Mutating an antibody Fv against a bacterial addiction module antitoxin

The site on this addiction module antitoxin from Gammaproteobacteria posed a mixed chemical problem. Hydrophobic side chains lay among glutamates, arginines and the polar backbone of a strand, so a binder had to cover nonpolar surface without depriving the neighboring polar groups of partners.

Target sequence: MNINFTDEFRQHVRRLGRRYRSIRGDLTSLLEQLEAGETPGDQIQGTGYTVYKARVKNSDARRGKTGGYRVIYYIQTESSVTLLAMYSKSDQADIGVEAVRRILGHHLERN

Starting Fv: VH: QVQLQQSGTELVMPGASVKMSCKASGYTFTKHFMHWVKQRPGQGLEWIGSIHPGFGVKSHNEKFKGKATLTVDESSSTAYMQLSSLTSEDSAVYFCSRVDGLTTAMAYWGQGTSVTVSS VL: DIVLTQSPAILSVSPGERVSFSCRASQNVENKLHWYQQRTNESPRLIIKYATTLHSGIPSRFSGSGSGTDFTLSINSVESEDIADYYCQQMKSNPKTFGGGTKLELK

Computed backbone of the complex, before any changes:
């Protein structure tokens, strides 16, 4: 599987990375799974696309904080997966279907 | 066709550093992890670490932290590994490798770079 | 680290015999266990992926079985070109690790 990253996803990683220095390392397991064709996380229904929300451990989070990162990605083709968004659960409630539709719509209009 | 072409044999002195290359072709270099593997005669295979050229994320086997430094050059589709403070323990063949893209299995291998640390 | 123990260290066989290679993991690796063949002076060659799936282009005499911690590579009728070292590898968790290898040789 080819792994693609949107500019929005890269921007999210840069912003979070200012607080969480291990963020790129924390993504390693997810990226390895995606490269291998695995689809970790829960599928988000109702978007018109095959979209997943994956949980990623935040190794920089203080003890006692709940949650970690969430990564939104979709199966773009049989051979490619695209990472759309990343957020910290401590900063944001779980993403809803309408937010996912907006992210997808914005990405697809640019392509 | 995926190909990984590695740099040639290195004969180096103890205490020096060596930097070897792995040039990728036949796929988009920035979309897959590159792995590095050490093989000493009679000791089998050891995973050194990996780097994702498109995102810059690295992982190392703790045994090789401080010994091996992984970098990439996107414009030339080339991965690099530098070994520092060489000792006889570093005399080995070093492979670059990529997974097959539908599994975690290493399907593509370079031909290997032989490093000999002379006394 | 997940330790992979391969046994025996050496298998000596005649052409046409069936052989089996054992690999045991110190922790559950699910099906993320792969098998490689390495002939003298060559790079490793992927044989079996995900414990049981034959890699494209590998002869059907090769097969794999097992899951979790106990894995087997089998050759149902050894040919002379099968003379090589065989390694198992886990890709479940970091560091990725290989077994110590089993050498297949002719009697």
């Amino acid at each position: 599987m080819n792994i693609n990253f949107t500019d929005e996803f890269r921007q999210h990683v840069r912003r979070l990375g200012r607080r969480y220095r291990s963020i790129r390392g924390d993504l390693t397991s997810l990226l390895e799974q995606l490269e291998a064709g695995e689809t970790p996380g829960d599928q988000i229904q109702g978007t018109g696309y095959t979209v997943y929300k994956a949980r990623v451990k935040n190794s920089d989070a203080r003890r006692g904080k709940t949650g970690g990162y969430r990564v939104i990605y979709y199966i773009q083709t049989e051979s490619s997966v695209t990472l759309l968004a990343m957020y910290s659960k401590s900063d944001q409630a779980d993403i809803g279907v309408e937010a996912v539709r907006r992210i997808l719509g914005h990405h697809l209009e640019r392509n | 066709q995926v190909q990984l072409q590695q740099s040639g044999t290195e004969l180096v002195m103890p205490g020096a550093s060596v930097k070897m290359s792995c040039k990728a072709s036949g796929y988009t270099f920035t979309k897959h992890f590159m792995h590095w593997v050490k093989q000493r005669p009679g000791q089998g295979l050891e995973w050194i670490g990996s780097i994702h050229p498109g995102f810059g994320v690295k992982s190392h086997n703790e045994k090789f932290k401080g010994k091996a430094t992984l970098t990439v050059d996107e414009s030339s589709s080339t991965a690099y590994m530098q070994l520092s403070s060489l000792t006889s323990e570093d005399s080995a063949v070093y492979f670059c490798s990529r997974v097959d893209g539908l599994t975690t299995a290493m399907a593509y291998w370079g031909q290997g770079t032989s490093v000999t640390v002379s006394s | 680290d997940i330790v992979l123990t391969q046994s025996p260290a050496i298998l000596s066989v005649s052409p046409g015999e069936r052989v089996s290679f054992s690999c045991r993991a110190s922790q559950n690796v699910e099906n993320k266990l792969h098998w490689y063949q390495q002939r003298t002076n060559e790079s490793p060659r992927l044989i079996i992926k995900y414990a049981t799936t034959l890699h494209s282009g590998i002869p059907s005499r090769f097969s794999g079985s097992g899951s979790g911690t106990d894995f087997t590579l089998s050759i149902n009728s050894v040919e002379s070109e099968d003379i090589a070292d065989y390694y198992c590898q886990q890709m479940k968790s970091n560091p990725k690790t290989f077994g110590g290898g089993t050498k297949l040789e002719l009697k």

Residues are numbered sequentially along each chain, not by an antibody convention. All structures and effects were computed, and none was measured in an experiment.

In the starting model, heavy K31 and H32 met the target strand, and heavy F33 lay against target T28, L31, E32 and E35. Heavy F55 covered a patch around target F5 and F9. Light K32 and K96 formed salt bridges with target E38 and E32, respectively.

1. Heavy F33L + heavy V57F + light N94G ranked far lower than the starting sequence. The mutant could not be placed reliably on the target. It removed the ring lying against the target helix, enlarged a residue beside target R24 and deleted a side chain near target T28 and E32. Any of these could have been responsible.

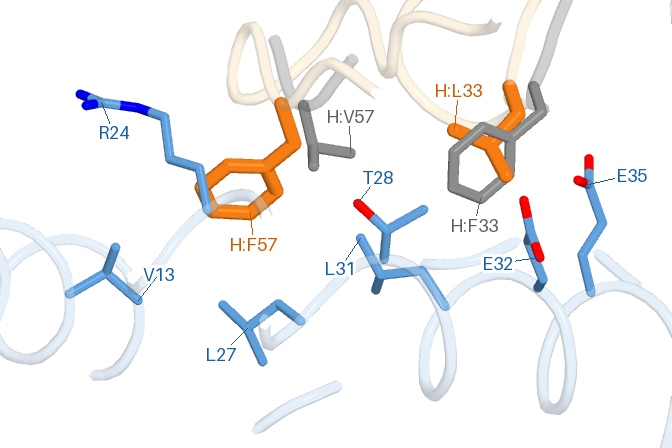
Heavy V57F and F33L near target R24, T28, L31 and E35, with old side chains gray, new ones orange and target residues blue. Throughout, dashed lines are the polar contacts of just the one model drawn; the text goes by what most predictions agree on, which may be fewer bonds.

2. Light Y50R was predicted to be severely damaging. This CDR-L2 tyrosine had only grazed target A36 and E38. Arginine might have seemed a natural partner for the glutamate, but no dependable binding mode emerged, and the contacts did not explain the loss.

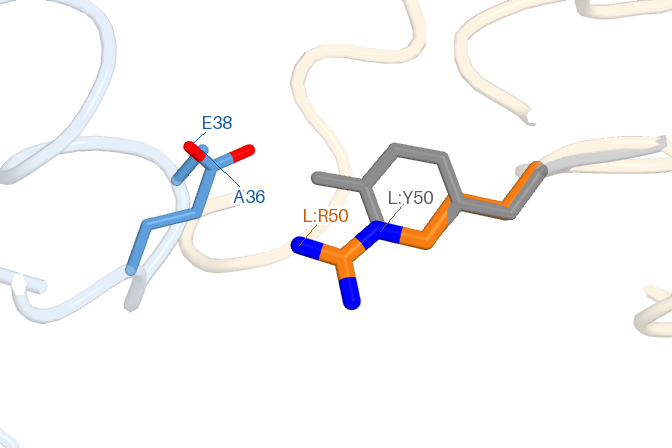
Light Y50R laid onto the parent pose, beside target A36 and E38.

3. With heavy T103N, predicted binding was much weaker. The CDR-H3 threonine had made only marginal contact with target A36, and the mutant's placement was uncertain. The branched threonine may have helped to shape the loop.

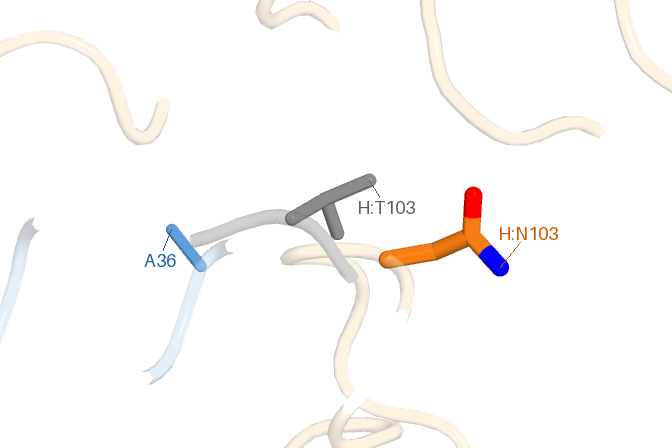
Heavy T103N beside target A36.

4. Heavy S59Y + heavy T104V + light Y50S was expected to be a much weaker binder. All three original residues sat at the fringe, near target T28, A36 or E38. Without a trustworthy model of the complex, the cause remained unresolved.

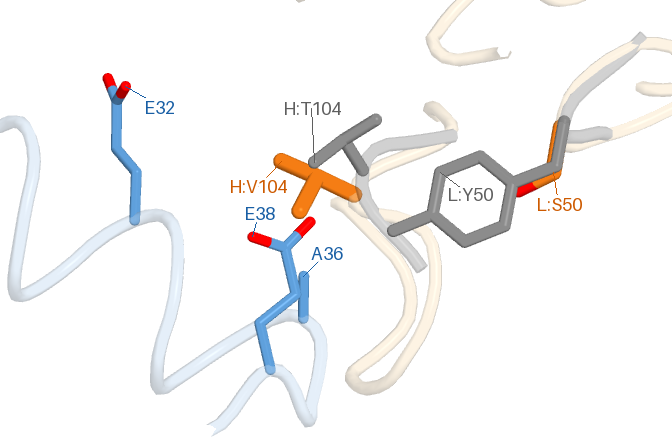
Heavy T104V and light Y50S laid onto the parent pose, with target E32, A36 and E38.

5. Heavy F33Y + G101L + T103S ranked far lower. The mutations added a hydroxyl to the ring against the target helix, put a side chain on a glycine whose backbone bonded to target M1, and trimmed the threonine near target A36. No reliable complex was obtained, and their effects could not be separated.

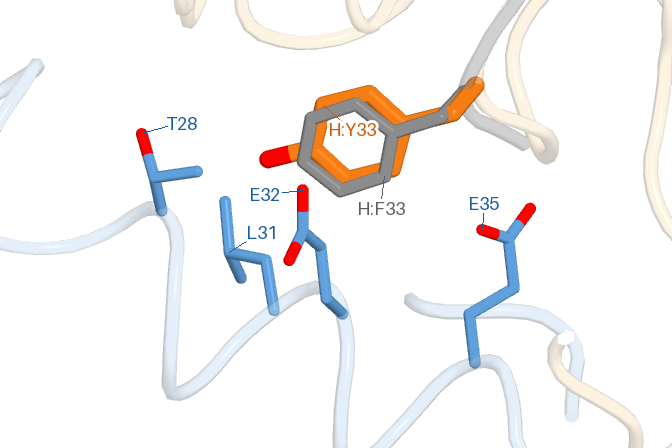
Heavy F33Y with target T28, L31, E32 and E35.

6. Heavy K31S made predicted binding much stronger, and the mutant became the parent sequence. The CDR-H1 lysine had rested on target N2 and hydrogen-bonded to N4. Serine kept the N2 contact and formed hydrogen bonds to the backbone of target I3, including one from its own backbone. Removing the long, charged side chain probably let the loop pair directly with the target strand.

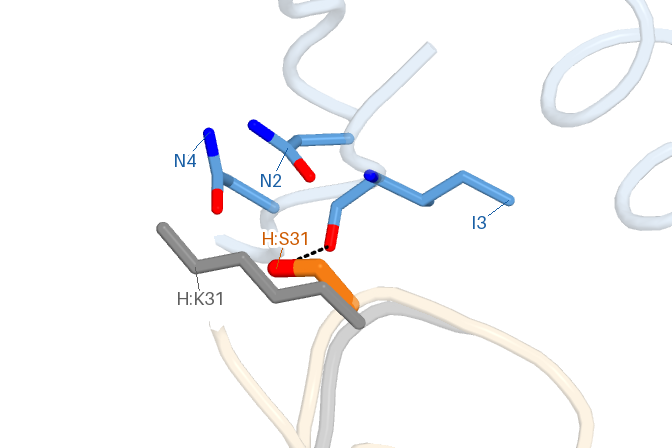
Heavy K31S with target N2, I3 and N4.

7. Heavy H32W + heavy V99T + light Y50R was predicted to be highly damaging. Tryptophan rested on target N2 but lacked the histidine's hydrogen bonds to target N2 and E35. Threonine scarcely reached E35, and arginine found no lasting partner. Heavy F33 also lost its backbone bond to E35. A new bond from heavy H35 to that glutamate apparently did not compensate.

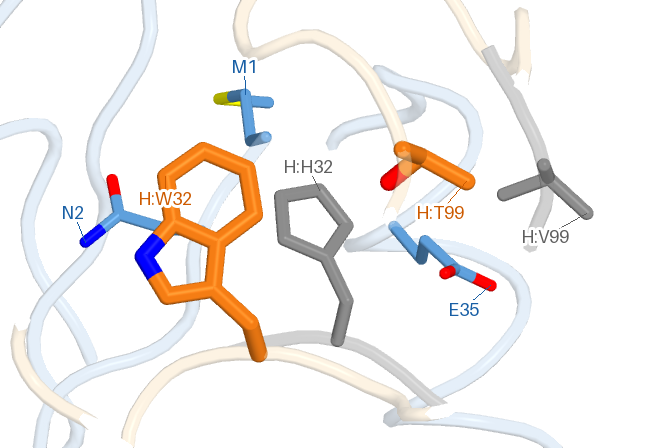
Heavy H32W and V99T with target M1, N2 and E35.

8. Heavy F55L + K58T + L102G ranked higher, and all three mutations passed into the parent sequence. Heavy L55 retained contact with target F5 and F9 and the backbone bond to R24, but gave up V13 and L27. Heavy T58 only brushed target T28. In CDR-H3, contacts with target M1 gave way to a bond between the backbones of heavy G102 and target E35. Heavy V57 also gained packing against target T28 and L31, and heavy H52 against I3. This mutant alone could not show which mutation helped.

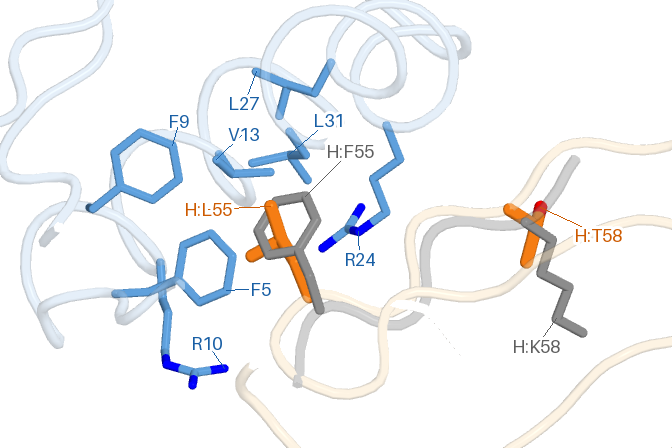
Heavy F55L and K58T with target F5, F9, V13, R24 and L27.

9. Heavy S31G was predicted to be tolerated, ranking about level with the parent sequence, which kept its serine. Glycine lost the contacts with target N2 and N4, and heavy H32 lost its bond to N2, but the backbone pairing with target I3 survived. This suggested that the pairing mattered more than the serine hydroxyl.

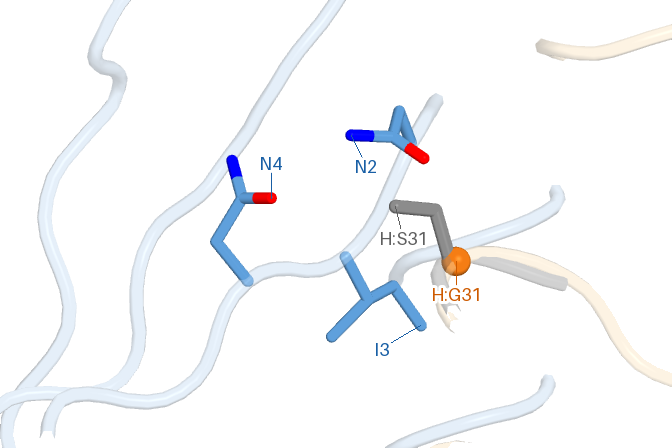
Heavy S31G with target N2, I3 and N4.

10. For heavy F33M + G102D + T104D, predicted binding was far weaker. Methionine did not reproduce the ring's packing on target L31, E32 and E35, and heavy positions 32, 33 and 102 all lost their hydrogen bonds to E35. Placing two carboxylates near an acidic stretch may have added repulsion. A new salt bridge between heavy E74 and target R10 did not offset the losses.

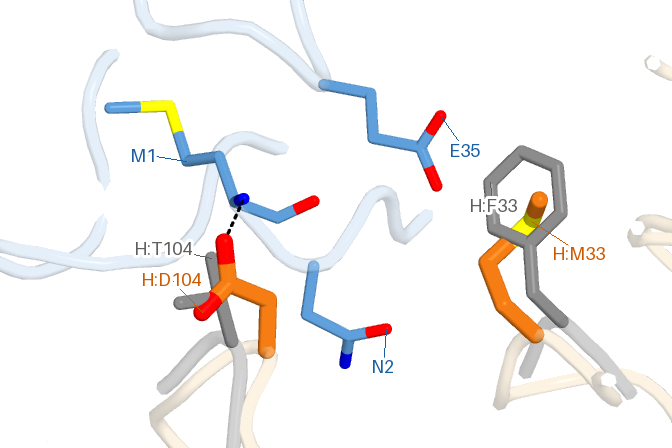
Heavy F33M and T104D with target M1, N2 and E35, the parent binder laid onto the new pose.

11. Heavy L55D was expected to be a far weaker binder. Aspartate gained a salt bridge with target R24 and still touched F5, but lost F9, while heavy H32 stopped packing against target E35. The cost of holding a charge against a hydrophobic patch probably exceeded the value of the ion pair.

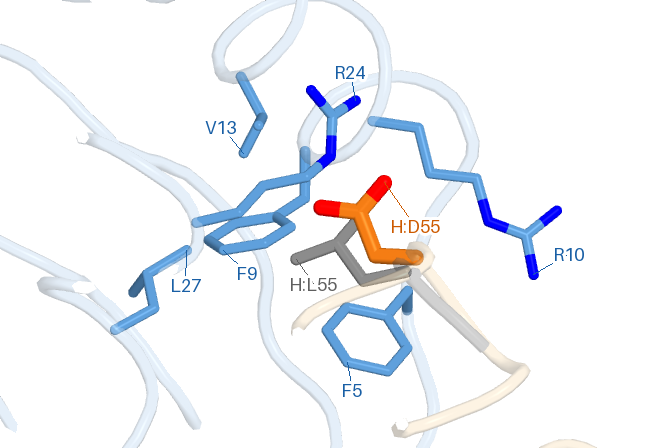
Heavy L55D with target F5, F9, R10 and R24.

12. Heavy G102L, a reversion, ranked lower. CDR-H3 regained its contacts with target M1 but lost the backbone bond to target E35, and heavy L55 slipped off target F9. This isolated glycine as a contributor to mutant 8, plausibly because its flexibility and lack of a side chain let the loop reach the end of the target helix.

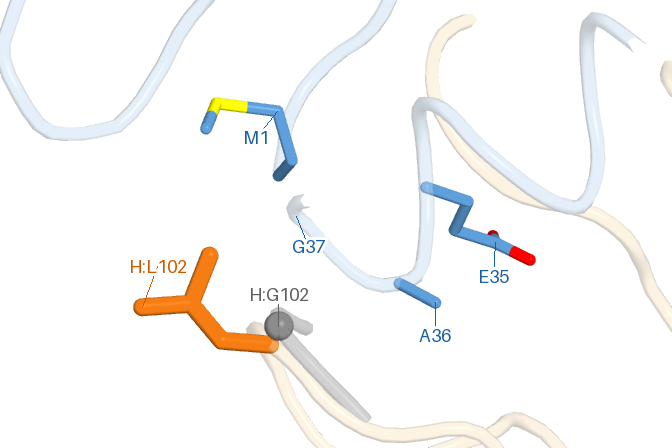
Heavy G102L with target M1, E35, A36 and G37.

13. Heavy F33Y + G102N + T103H was predicted to be strongly damaging. Tyrosine touched target E35 but no longer L31 or E32, and the new histidine made no stable contact. The hydrogen bonds to E35 from heavy positions 32, 33 and 102 disappeared, as in mutant 10. Both mutants replaced heavy F33 and G102 together, so neither position could be blamed alone.

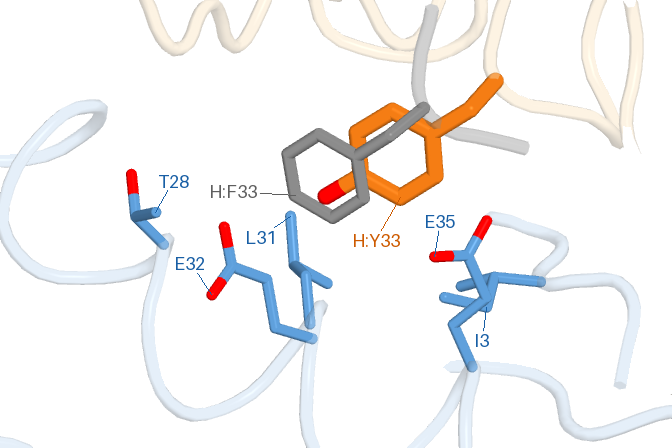
Heavy F33Y with target I3, T28, L31, E32 and E35.

14. Heavy H32K + F33R + H52K ranked far below the parent sequence. Positive charges might have complemented target E32 and E35, yet the mutant had no well-defined position on the target. Flexible cations were probably poor substitutes for rings that had covered target I3, F5 and L31 and held E35.

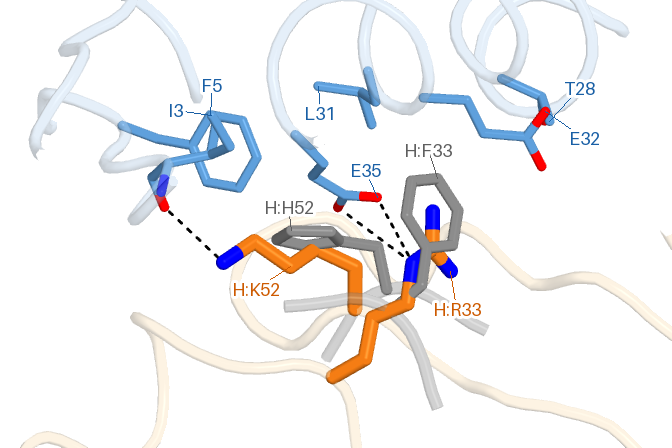
Heavy F33R and H52K with target I3, F5, L31, E32 and E35.

15. Heavy H52F was predicted to be advantageous and was carried forward. In CDR-H2, phenylalanine kept the histidine's contacts with target I3 and F5 and also reached L31. Nearby, heavy T30, S31 and L55 gained packing against target F5, I3 and R10, respectively. A larger, nonpolar ring appeared to suit this hydrophobic surface between strand and helix.

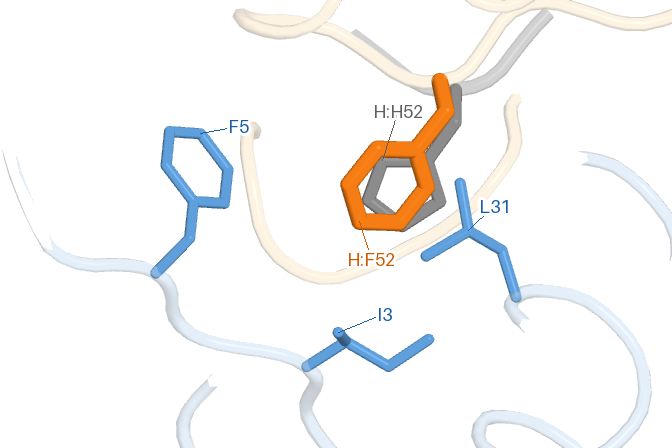
Heavy H52F with target I3, F5 and L31.

16. Heavy S31F + F33H + P53F gave much weaker predicted binding. Heavy F31 kept the backbone pairing with target I3, and heavy H33 kept the helix contacts while adding a hydrogen bond to target E35. Heavy F53 made no persistent contact, and heavy T30, L55 and S59 lost their links to target F5, R10 and T28. These changes explained the size of the drop poorly, although losing the proline may have disturbed CDR-H2.

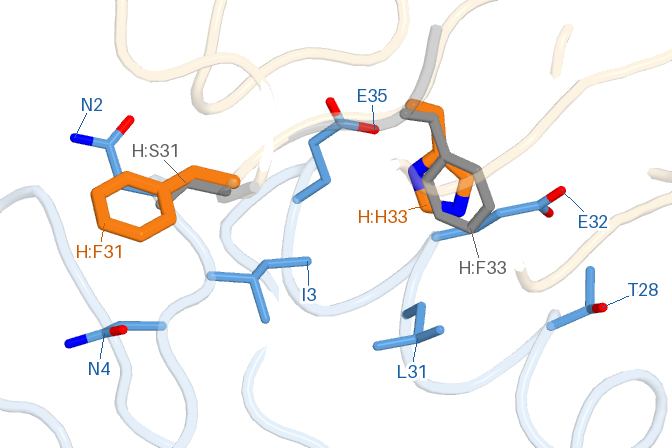
Heavy S31F and F33H with target N2, I3, N4, L31, E32 and E35.

The best design was mutant 15, carrying heavy K31S + H52F + F55L + K58T + L102G with an unchanged light chain. It was expected to be a much stronger binder than the starting Fv, and its interface was modelled with confidence.

Final Fv: VH: QVQLQQSGTELVMPGASVKMSCKASGYTFTSHFMHWVKQRPGQGLEWIGSIFPGLGVTSHNEKFKGKATLTVDESSSTAYMQLSSLTSEDSAVYFCSRVDGGTTAMAYWGQGTSVTVSS VL: DIVLTQSPAILSVSPGERVSFSCRASQNVENKLHWYQQRTNESPRLIIKYATTLHSGIPSRFSGSGSGTDFTLSINSVESEDIADYYCQQMKSNPKTFGGGTKLELK

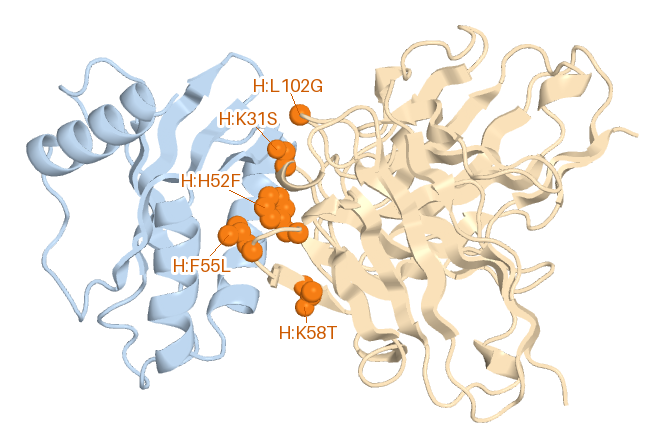
The whole final complex, with the target pale blue, the binder pale orange and the side chains that differ from the start as orange spheres.

The predictions favored a binder that combined backbone hydrogen bonds with nonpolar packing. Serine or glycine at heavy 31 allowed pairing with target I3, and glycine at heavy 102 allowed pairing with target E35. Phenylalanine at heavy 52, leucine at heavy 55 and the original heavy V57 covered target I3, F5, F9, L27 and L31. Heavy H32 and F33, which held target E35, seemed best retained, although they were only ever replaced alongside other mutations. Salt bridges from light K32, light K96 and heavy E74 to target E38, E32 and R10 added to the modelled interface.

The predictions disfavored lysine at heavy 31, aspartate at heavy 55 and leucine at heavy 102, and no mutant that introduced a charge ranked higher, even with an opposite charge nearby. They also favored keeping light Y50 and heavy T103, where sparse contact with the target did not mean freedom to mutate.